# Mutating a minibinder against a DjlA-type domain protein

Target sequence: MDFTQLNPQERLALAALVRTMLRLDRSYSSEESERLHAIAEELGDPEAFWEAIERAAQSVTNERELEAVTRGVTRPESRELMLDVLESVAAAEVESSAELKMLADLRALWNMPAPA

Starting binder sequence: SEQEERILRFLVSEAIELLRMLLKSSSEEERKEIEELIARLESGGVSLRYILEVFREIKDRSKNEPDIRRRIYEVRAVFYIFIMDEEELERAQ

Structure prediction before any mutation:
């Protein structure tokens, strides 16, 4: 499954979650840039990925809105894709307890087990 | 702040890299204009507004450069993640 197979609500949710994770430490390095470019290429439509992050910054502006779009992601394959993307973003940064908590909270919200 | 300085350094570094990629395919007239932009960025002390104008120039000159265009989309996203959205979020609350 790739980014182009996500519906508009799912694309918005992924973009909002990536943005939220990037803002947790409020830094942006060459390593993070390279990782995000690789993710955008793997998702199959790099320009759409970046544009979705821009739109999420404009339309998902608080925790209530973030939770609402996240709860709207109901397809298991979409949830798996989004967790894979977010884990890859977290790996590009210095791991922090905030990022690990975000991932754990998301798995709990979507009733998904911890990775093997 | 230190975080803002790191983000600005990323933006300047990215602009210079993209301008150098443009030099590889530029006409002689365009080369001089691009080299002047690089020199100004390298001299330091540039404003965020100037940096944004440079990215607009890169976009206008890169219609046939898909790798450069992809990086400009990233720059816009970085700008909205770290620089412009905080004031809008504060005003919306």
């Amino acid at each position: 499954m790739d980014f182009t197979q996500l519906n508009p609500q799912e694309r918005l949710a992924l973009a909002a979650l990536v943005r939220t994770m990037l803002r947790l430490d409020r830094s942006y390095s060459s390593e993070e840039s390279e990782r995000l470019h690789a993710i955008a290429e793997e998702l199959g439509d790099p320009e759409a990925f970046w544009e979705a992050i821009e739109r999420a910054a404009q339309s998902v502006t608080n925790e209530r809105e973030l939770e609402a779009v996240t709860r709207g992601v109901t397809r298991p394959e979409s949830r798996e894709l989004m967790l894979d993307v977010l884990e890859s973003v977290a790996a590009a940064e210095v791991e922090s307890s905030a990022e690990l908590k975000m991932l754990a909270d998301l798995r709990a919200l979507w009733n998904m087990p911890a990775p093997a | 702040s230190e975080q803002e300085e790191r983000i600005l350094r990323f933006l300047v570094s990215e602009a210079i890299e993209l301008l150098r990629m443009l030099l590889k395919s530029s006409s002689e007239e365009e080369r001089k204009e691009i080299e002047e932009l690089i020199a100004r960025l390298e001299s330091g002390g540039v404003s965020l507004r100037y940096i944004l104008e440079v990215f607009r120039e890169i976009k206008d000159r890169s219609k046939n450069e898909p790798d450069i265009r992809r990086r400009i989309y990233e720059v816009r996203a970085v700008f909205y993640i770290f620089i412009m959205d905080e004031e809008e979020l504060e005003r919306a609350q």

The target was the co-chaperone DjlA N-terminal domain-containing protein from Sandaracinus amylolyticus. The site combined a loop bearing Arg26 and Tyr28 with helical surfaces, where hydrophobic Leu22, Trp50 and Ile53 lay among polar residues such as Ser33, His37, Glu41 and Glu54. The 93-residue binder met this surface mainly through helix 4, with helix 1 reaching the loop.

All structures and binding outcomes here were predicted, and none was checked by experiment. Each trial mutated the parent sequence, meaning the best binder so far, and was compared with it.

## Trial 1: Arg6Ala and Phe82Lys

The pair Arg6Ala and Phe82Lys was computed to be unfavorable and was dropped. Arg6, in helix 1, had no consistent partner, whereas Phe82, in helix 4, rested against target Leu22, Arg26 and Tyr28. The variant could not be placed reliably on the target. Replacing that ring with a positive charge beside target Arg26 was the likelier cause, though the mutations were not separated.

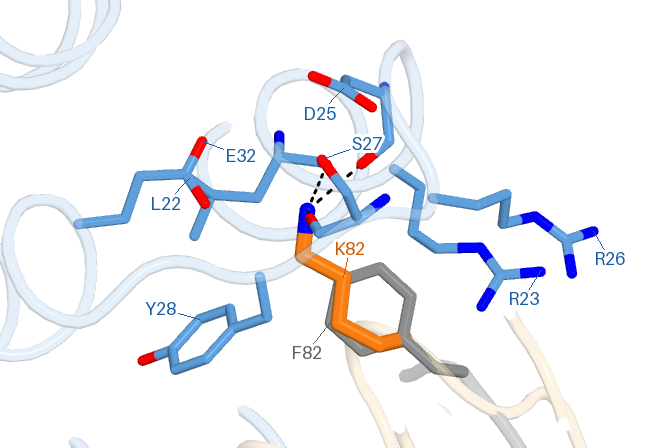
Phe82Lys near target Leu22, Arg26 and Tyr28, with the old side chain gray, the new one orange and target residues blue. These views use one predicted model apiece and draw its polar contacts as dashes; the text follows the consensus of the predictions, so the two can differ.

## Trial 2: Ala77Asp

Ala77Asp was predicted to destabilize the complex severely and was discarded. The methyl group of Ala77, in helix 4, had fitted against target Trp50 and Ile53. No dependable model of the new complex emerged, probably because a larger, charged side chain would have to shed water against hydrophobic neighbors that offered little in return.

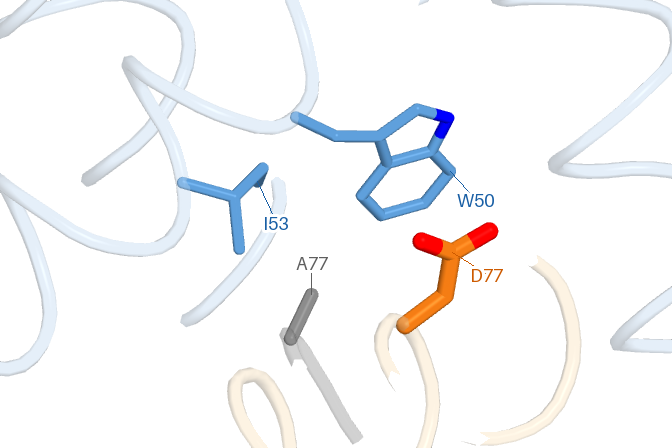
Ala77Asp beside target Trp50 and Ile53.

## Trial 3: Glu74Pro

Glu74Pro came out level in the prediction and was not adopted. Glu74, in helix 4, had hydrogen-bonded to target Tyr28, Ser33 and His37 and lain against Trp50. Proline kept only the Trp50 contact. Binder Arg70 also lost its salt bridge to target Glu41, while the backbone of binder Tyr80 gained a hydrogen bond to target Arg19. The tie was surprising for a residue that usually disrupts helices, and suggested that glutamate's hydrogen bonds brought little net benefit.

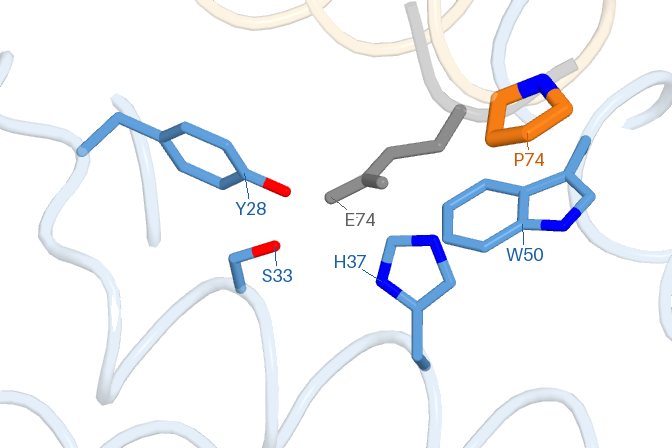
Glu74Pro among target Tyr28, Ser33, His37 and Trp50.

## Trial 4: Gln3Leu and Phe10Trp

Together, Gln3Leu and Phe10Trp made little difference in silico, so the parent sequence stayed. Both lay in helix 1. Leu3 still touched target Arg26 but could not make glutamine's hydrogen bond to the backbone of target Asp25. Trp10 lay against target Tyr28, as phenylalanine had. The loop apparently accepted a larger ring, and the hydrogen bond seemed dispensable.

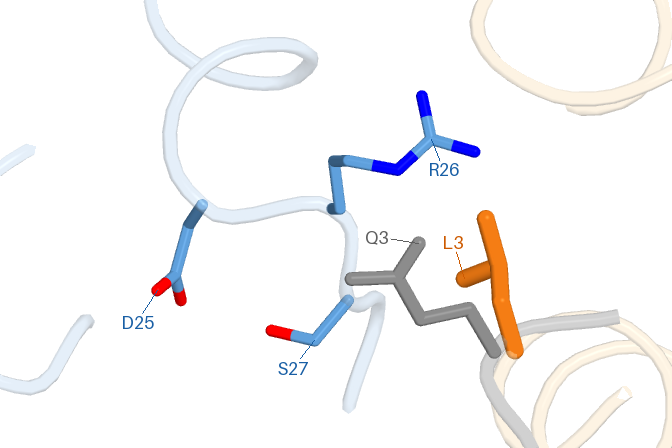
Gln3Leu beside target Asp25, Arg26 and Ser27.

## Trial 5: Glu86His and Leu89Arg

Glu86His with Leu89Arg was computed to be roughly neutral and was not kept. Neither of these helix 5 positions engaged the target consistently, before or after mutation, which probably explained why such different chemistry was tolerated. Elsewhere, binder Tyr80 picked up a contact with target Ala57.

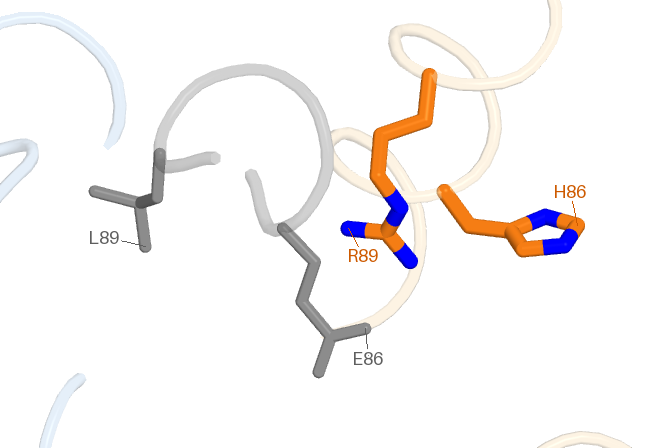
Glu86His and Leu89Arg, with the old binder laid onto the new pose and no target residue near enough to draw.

## Trial 6: Phe10Ile and Leu89Ile

The variant carrying Phe10Ile and Leu89Ile underperformed in silico and was set aside. Its position on the target was uncertain. Leu89 had lacked a regular partner, so suspicion fell on position 10, where a branched aliphatic side chain might have covered target Tyr28 less well than a flat ring. The paired mutation left this unproven.

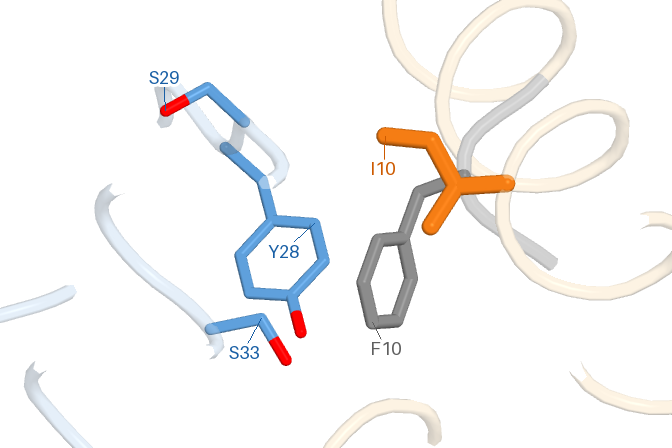
Phe10Ile near target Tyr28, Ser29 and Ser33.

## Trial 7: Arg70Trp

Arg70Trp was expected to give a weaker binder, and the parent sequence stood. Arg70, in helix 4, had formed a salt bridge with target Glu41 and leaned on Pro46. The tryptophan variant had no well-defined binding mode. Since the salt bridge had vanished harmlessly in trial 3, the bulk of a rigid indole at this partly polar patch seemed a better explanation than the lost charge.

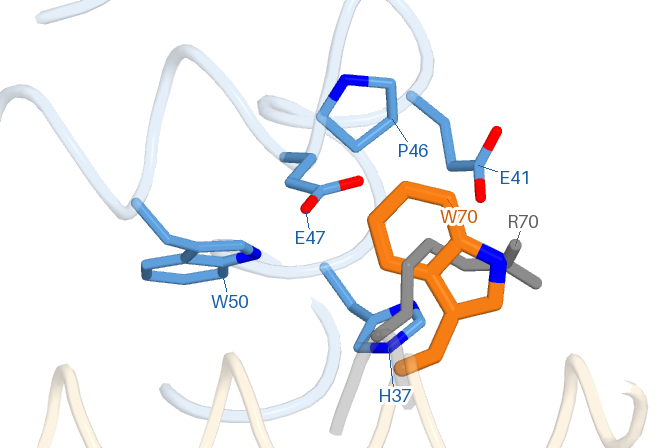
Arg70Trp near target His37, Glu41 and Pro46.

## Trial 8: Arg71Lys

With Arg71Lys, predicted binding was essentially unchanged, and the mutation was not retained. Arg71, in helix 4, only grazed target His37, and lysine similarly brushed Ser33 and His37. Exchanging one long, positive side chain for another at the rim plausibly disturbed little. The hydrogen bond from binder Gln3 to target Asp25 disappeared, again without evident cost.

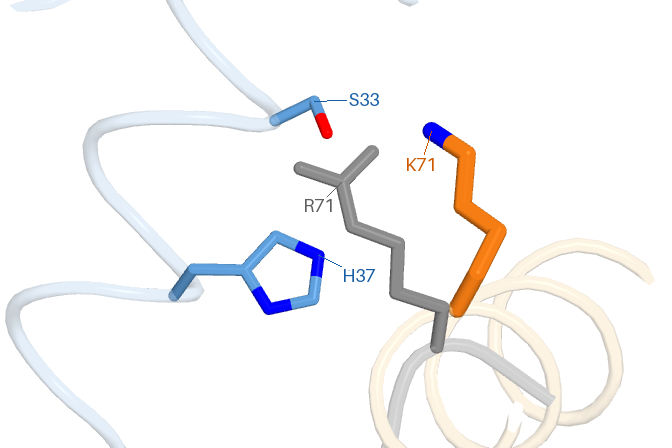
Arg71Lys beside target Ser33 and His37.

## Trial 9: Phe10Leu and Arg71Ile

Phe10Leu combined with Arg71Ile came out behind in the prediction and was dropped. The pair removed the ring that met target Tyr28 and put a hydrophobic, beta-branched residue near target His37. No trustworthy complex was obtained. Either mutation could have been responsible, although the result agreed with trial 6 in suggesting an aromatic preference at binder position 10.

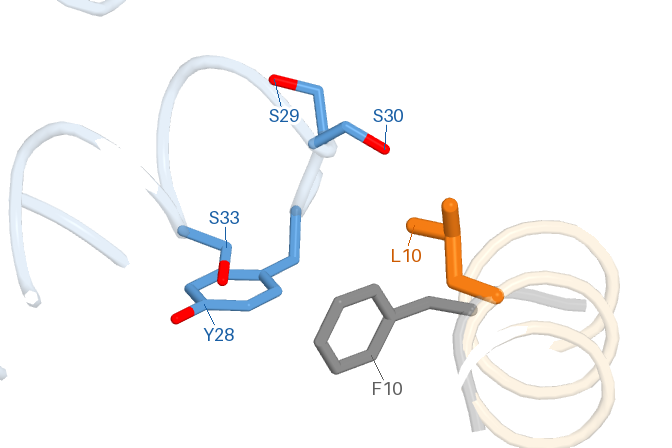
Phe10Leu near target Tyr28, Ser29, Ser30 and Ser33, with the variant laid onto the earlier design's pose.

## Trial 10: Arg70Gln

Arg70Gln performed on a par with the parent sequence in silico and did not replace it. Glutamine gave up the salt bridge to target Glu41 but hydrogen-bonded to both Glu41 and His37, while staying against Pro46. A neutral polar side chain thus appeared sufficient, with no need for a positive charge at this position.

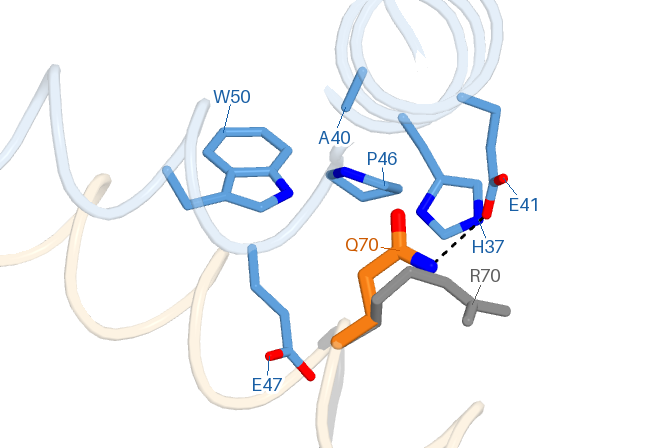
Arg70Gln among target His37, Glu41 and Pro46.

## Trial 11: Val78His

Val78His was predicted to destabilize the complex and was not carried forward. Valine, in helix 4, had supplied a compact hydrophobic surface against target Tyr28. The histidine variant found no convincing placement, perhaps because its larger, polar ring crowded the tyrosine.

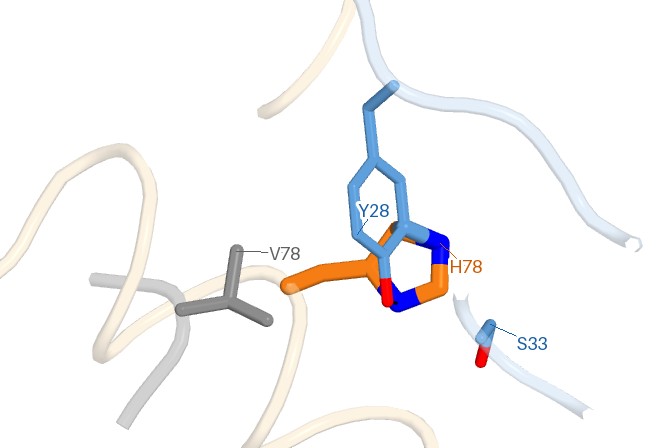
Val78His beside target Tyr28 and Ser33.

## Trial 12: Glu74Val

The Glu74Val variant was expected to be a weaker binder and was discarded. Valine could not reproduce glutamate's hydrogen bonds to target Tyr28, Ser33 and His37, and the modelled arrangement was unreliable. Proline had lost the same bonds without penalty, however, so their absence was not a sufficient explanation. Valine's branched shape may have fitted poorly, but the contacts did not settle this.

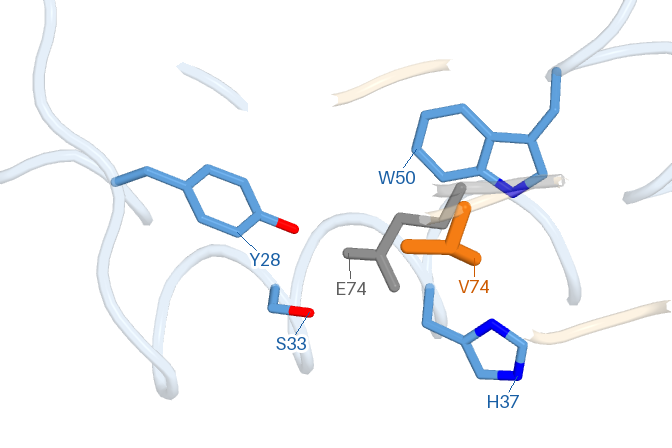
Glu74Val among target Tyr28, Ser33, His37 and Trp50.

## Trial 13: Phe82Leu

Phe82Leu was computed to be unfavorable, leaving the parent sequence in place. Leucine preserved hydrophobicity but gave up the broad ring that had spanned target Leu22, Arg26 and Tyr28, and the complex was no longer modelled with confidence. This pocket appeared to need size or aromatic shape as well as a nonpolar surface.

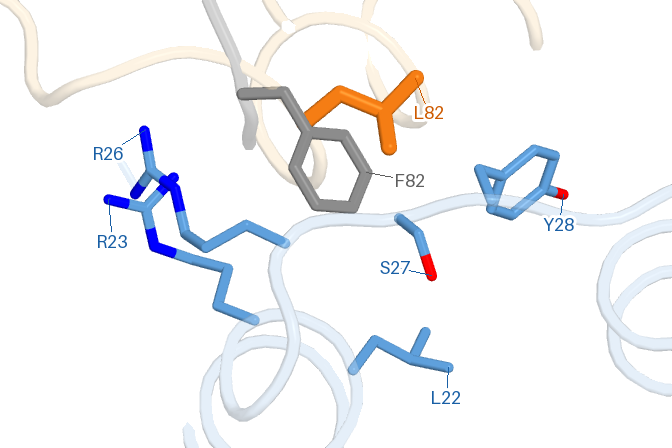
Phe82Leu near target Leu22, Arg26 and Tyr28.

## Trial 14: Phe82Val

Phe82Val came out behind in the prediction and was not kept. Its binding geometry remained unresolved. Shorter still than leucine, valine presumably could not fill the space among target Leu22, Arg26 and Tyr28. Along with the lysine and leucine variants, this pointed to the phenylalanine ring as an anchor.

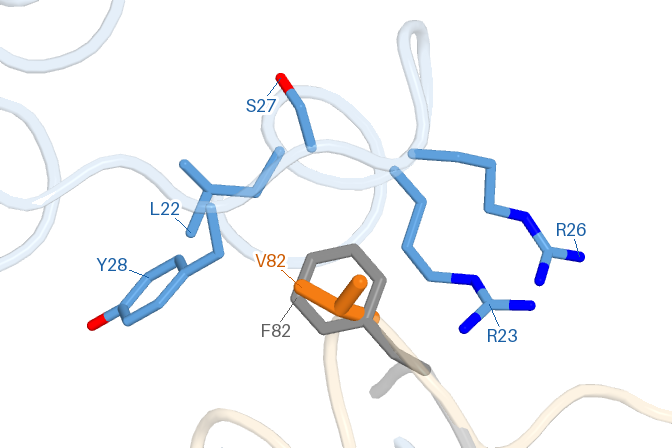
Phe82Val near target Leu22, Arg26 and Tyr28.

## Trial 15: Gln3Asn

Gln3Asn underperformed in silico and was set aside. Glutamine had reached the backbone of target Asp25 and lain along Arg26, whereas the asparagine variant gave no credible complex. The hydrogen bond alone could not account for this, since the Leu3 variant had managed without it. Asparagine's smaller nonpolar surface or weaker helix preference might have mattered.

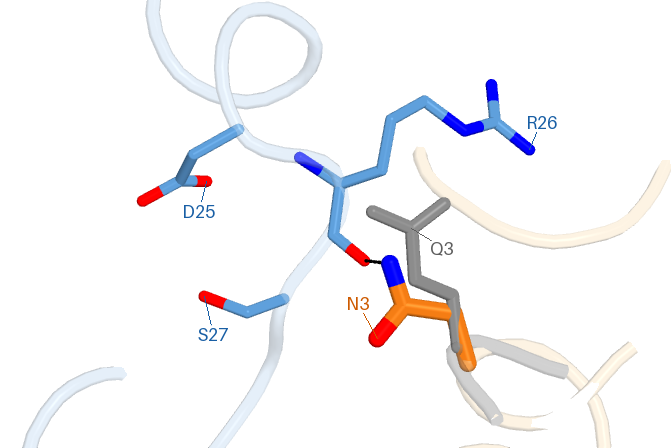
Gln3Asn beside target Asp25, Arg26 and Ser27.

## Trial 16: Tyr80Glu

For Tyr80Glu, the expectation was a weaker binder, and the mutation was dropped. The tyrosine ring, in helix 4, had rested on target Glu54. Glutamate removed that surface and brought a negative charge toward another, so both lost packing and repulsion could explain why the variant did not settle into a clear position.

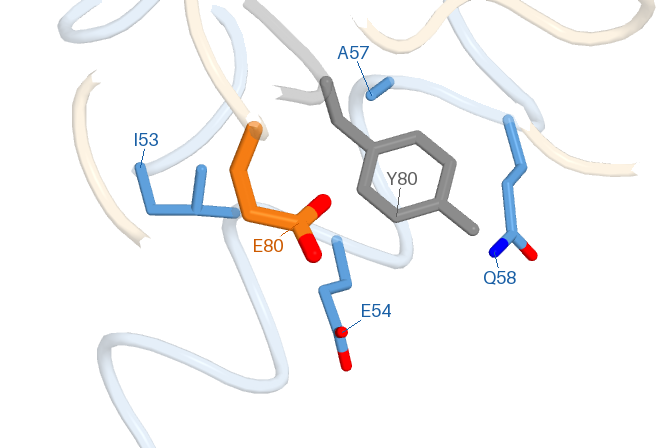
Tyr80Glu near target Ile53, Glu54, Ala57 and Gln58.

## Trial 17: Tyr80Phe

Tyr80Phe outperformed the parent sequence by a wide margin in silico and took its place. Phe80 kept the contact with target Glu54, reached Ala57 and hydrogen-bonded through its backbone to Arg19. In helix 1, Gln3 left the target loop, while Glu4 formed a salt bridge with target Arg26 and Ile7 met target Ser27.

Removing the hydroxyl may have let the ring sit more comfortably against the target helix. The Ala57 and Arg19 contacts had also appeared in neutral variants, though, so they did not by themselves explain the size of the gain.

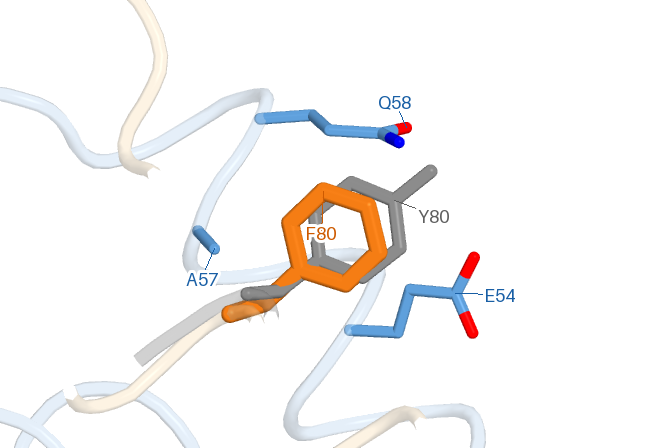
Tyr80Phe beside target Glu54, Ala57 and Gln58.

## Trial 18: Glu74Gln

Added to the Phe80 design, Glu74Gln was predicted to stabilize the complex greatly, and the result became the parent sequence. Glutamine kept the hydrogen bonds to target Tyr28 and Ser33 and the packing against His37 and Trp50. It traded the hydrogen bond to His37 for one to the backbone of Ser33. Nearby, binder Phe10 reached target Ser33, and binder Arg71 formed a salt bridge with target Glu34.

An amide can donate a hydrogen bond to a backbone carbonyl, which a charged carboxylate cannot, and it costs less to bury. A penalty for burying glutamate would also help explain why proline had matched it.

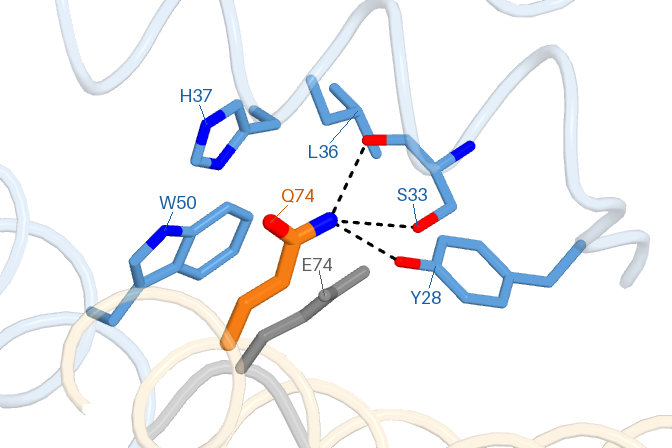
Glu74Gln among target Tyr28, Ser33, Leu36, His37 and Trp50.

## Trial 19: Arg70Thr and Ala77Gly

Arg70Thr and Ala77Gly together came out ahead in the prediction, and both were kept. Threonine remained against target Pro46 but gave up the salt bridge to Glu41. Glycine only skimmed target Trp50 and Ile53, where alanine had packed. Meanwhile, binder Val78 reached target Trp50, and binder Phe80 recovered contacts with target Arg19 and Ala57 that had lapsed in the preceding model.

The smaller residues may have allowed helix 4 to settle closer, consistent with the poor results for Trp70 and Asp77. Neither mutation was tried alone, so the credit belonged to the pair.

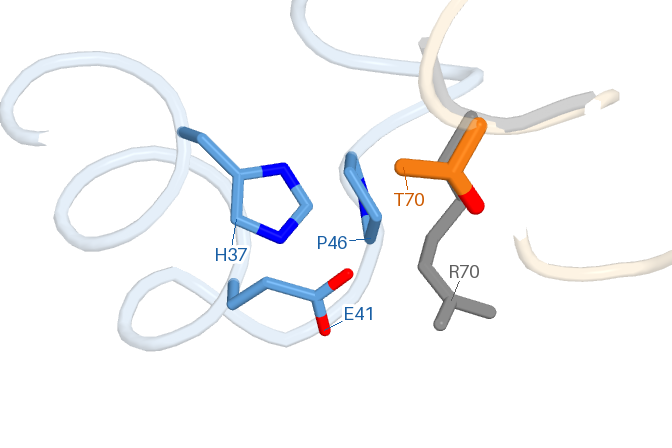
Arg70Thr near target His37, Glu41 and Pro46.

## The resulting design

The best design carried Arg70Thr, Glu74Gln, Ala77Gly and Tyr80Phe, all in helix 4. It was expected to be a much stronger binder than the starting sequence, and its interface was modelled with confidence.

Final binder sequence: SEQEERILRFLVSEAIELLRMLLKSSSEEERKEIEELIARLESGGVSLRYILEVFREIKDRSKNEPDIRTRIYQVRGVFFIFIMDEEELERAQ

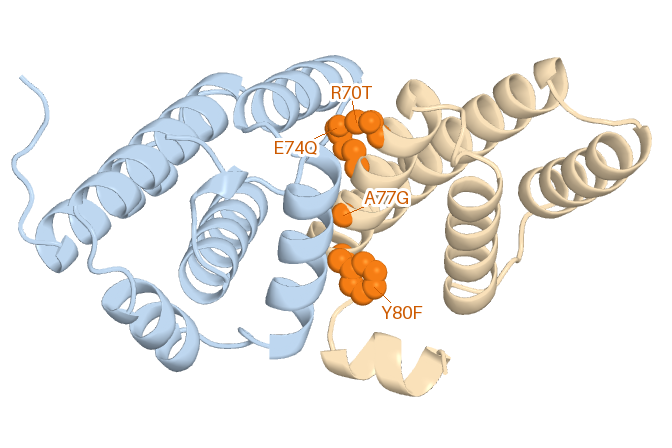
The whole final complex, with the target pale blue, the binder pale orange and side chains that differ from the start as orange spheres.

## What the predictions favored for this target

The predictions favored a hydrophobic helix 4 face with a neutral polar residue set into it. Binder Phe82 against target Leu22, Arg26 and Tyr28, and Phe80 against target Glu54 and Ala57, were the preferred rings. Gln74 supplied an uncharged amide for target Tyr28 and Ser33, while compact Val78 lay against target Tyr28 and Trp50. Small residues, Thr70 and Gly77, were favored as a pair. In helix 1, an aromatic residue at position 10 seemed to suit target Tyr28, although that evidence came only from double mutants.

Other contacts were present in the final model but were never varied. Binder Tyr73 lay on target Glu47, Trp50 and Glu51, and binder Ile81 on target Arg19, Leu22 and Ile53. Binder Glu4, Arg69 and Arg76 formed salt bridges with target Arg26, Glu47 and Glu54, respectively. Binder positions 86 and 89 reached target Thr61 and Gln58 in that model, but had earlier tolerated quite different side chains.

The predictions argued most strongly against aspartate at binder position 77. They also disfavored glutamate at 80, smaller aliphatic residues at 82, tryptophan at 70, histidine at 78, valine at 74 and asparagine at 3. Overall, they favored close-fitting, uncharged side chains in the center of the interface, with charge pairs left to its edges.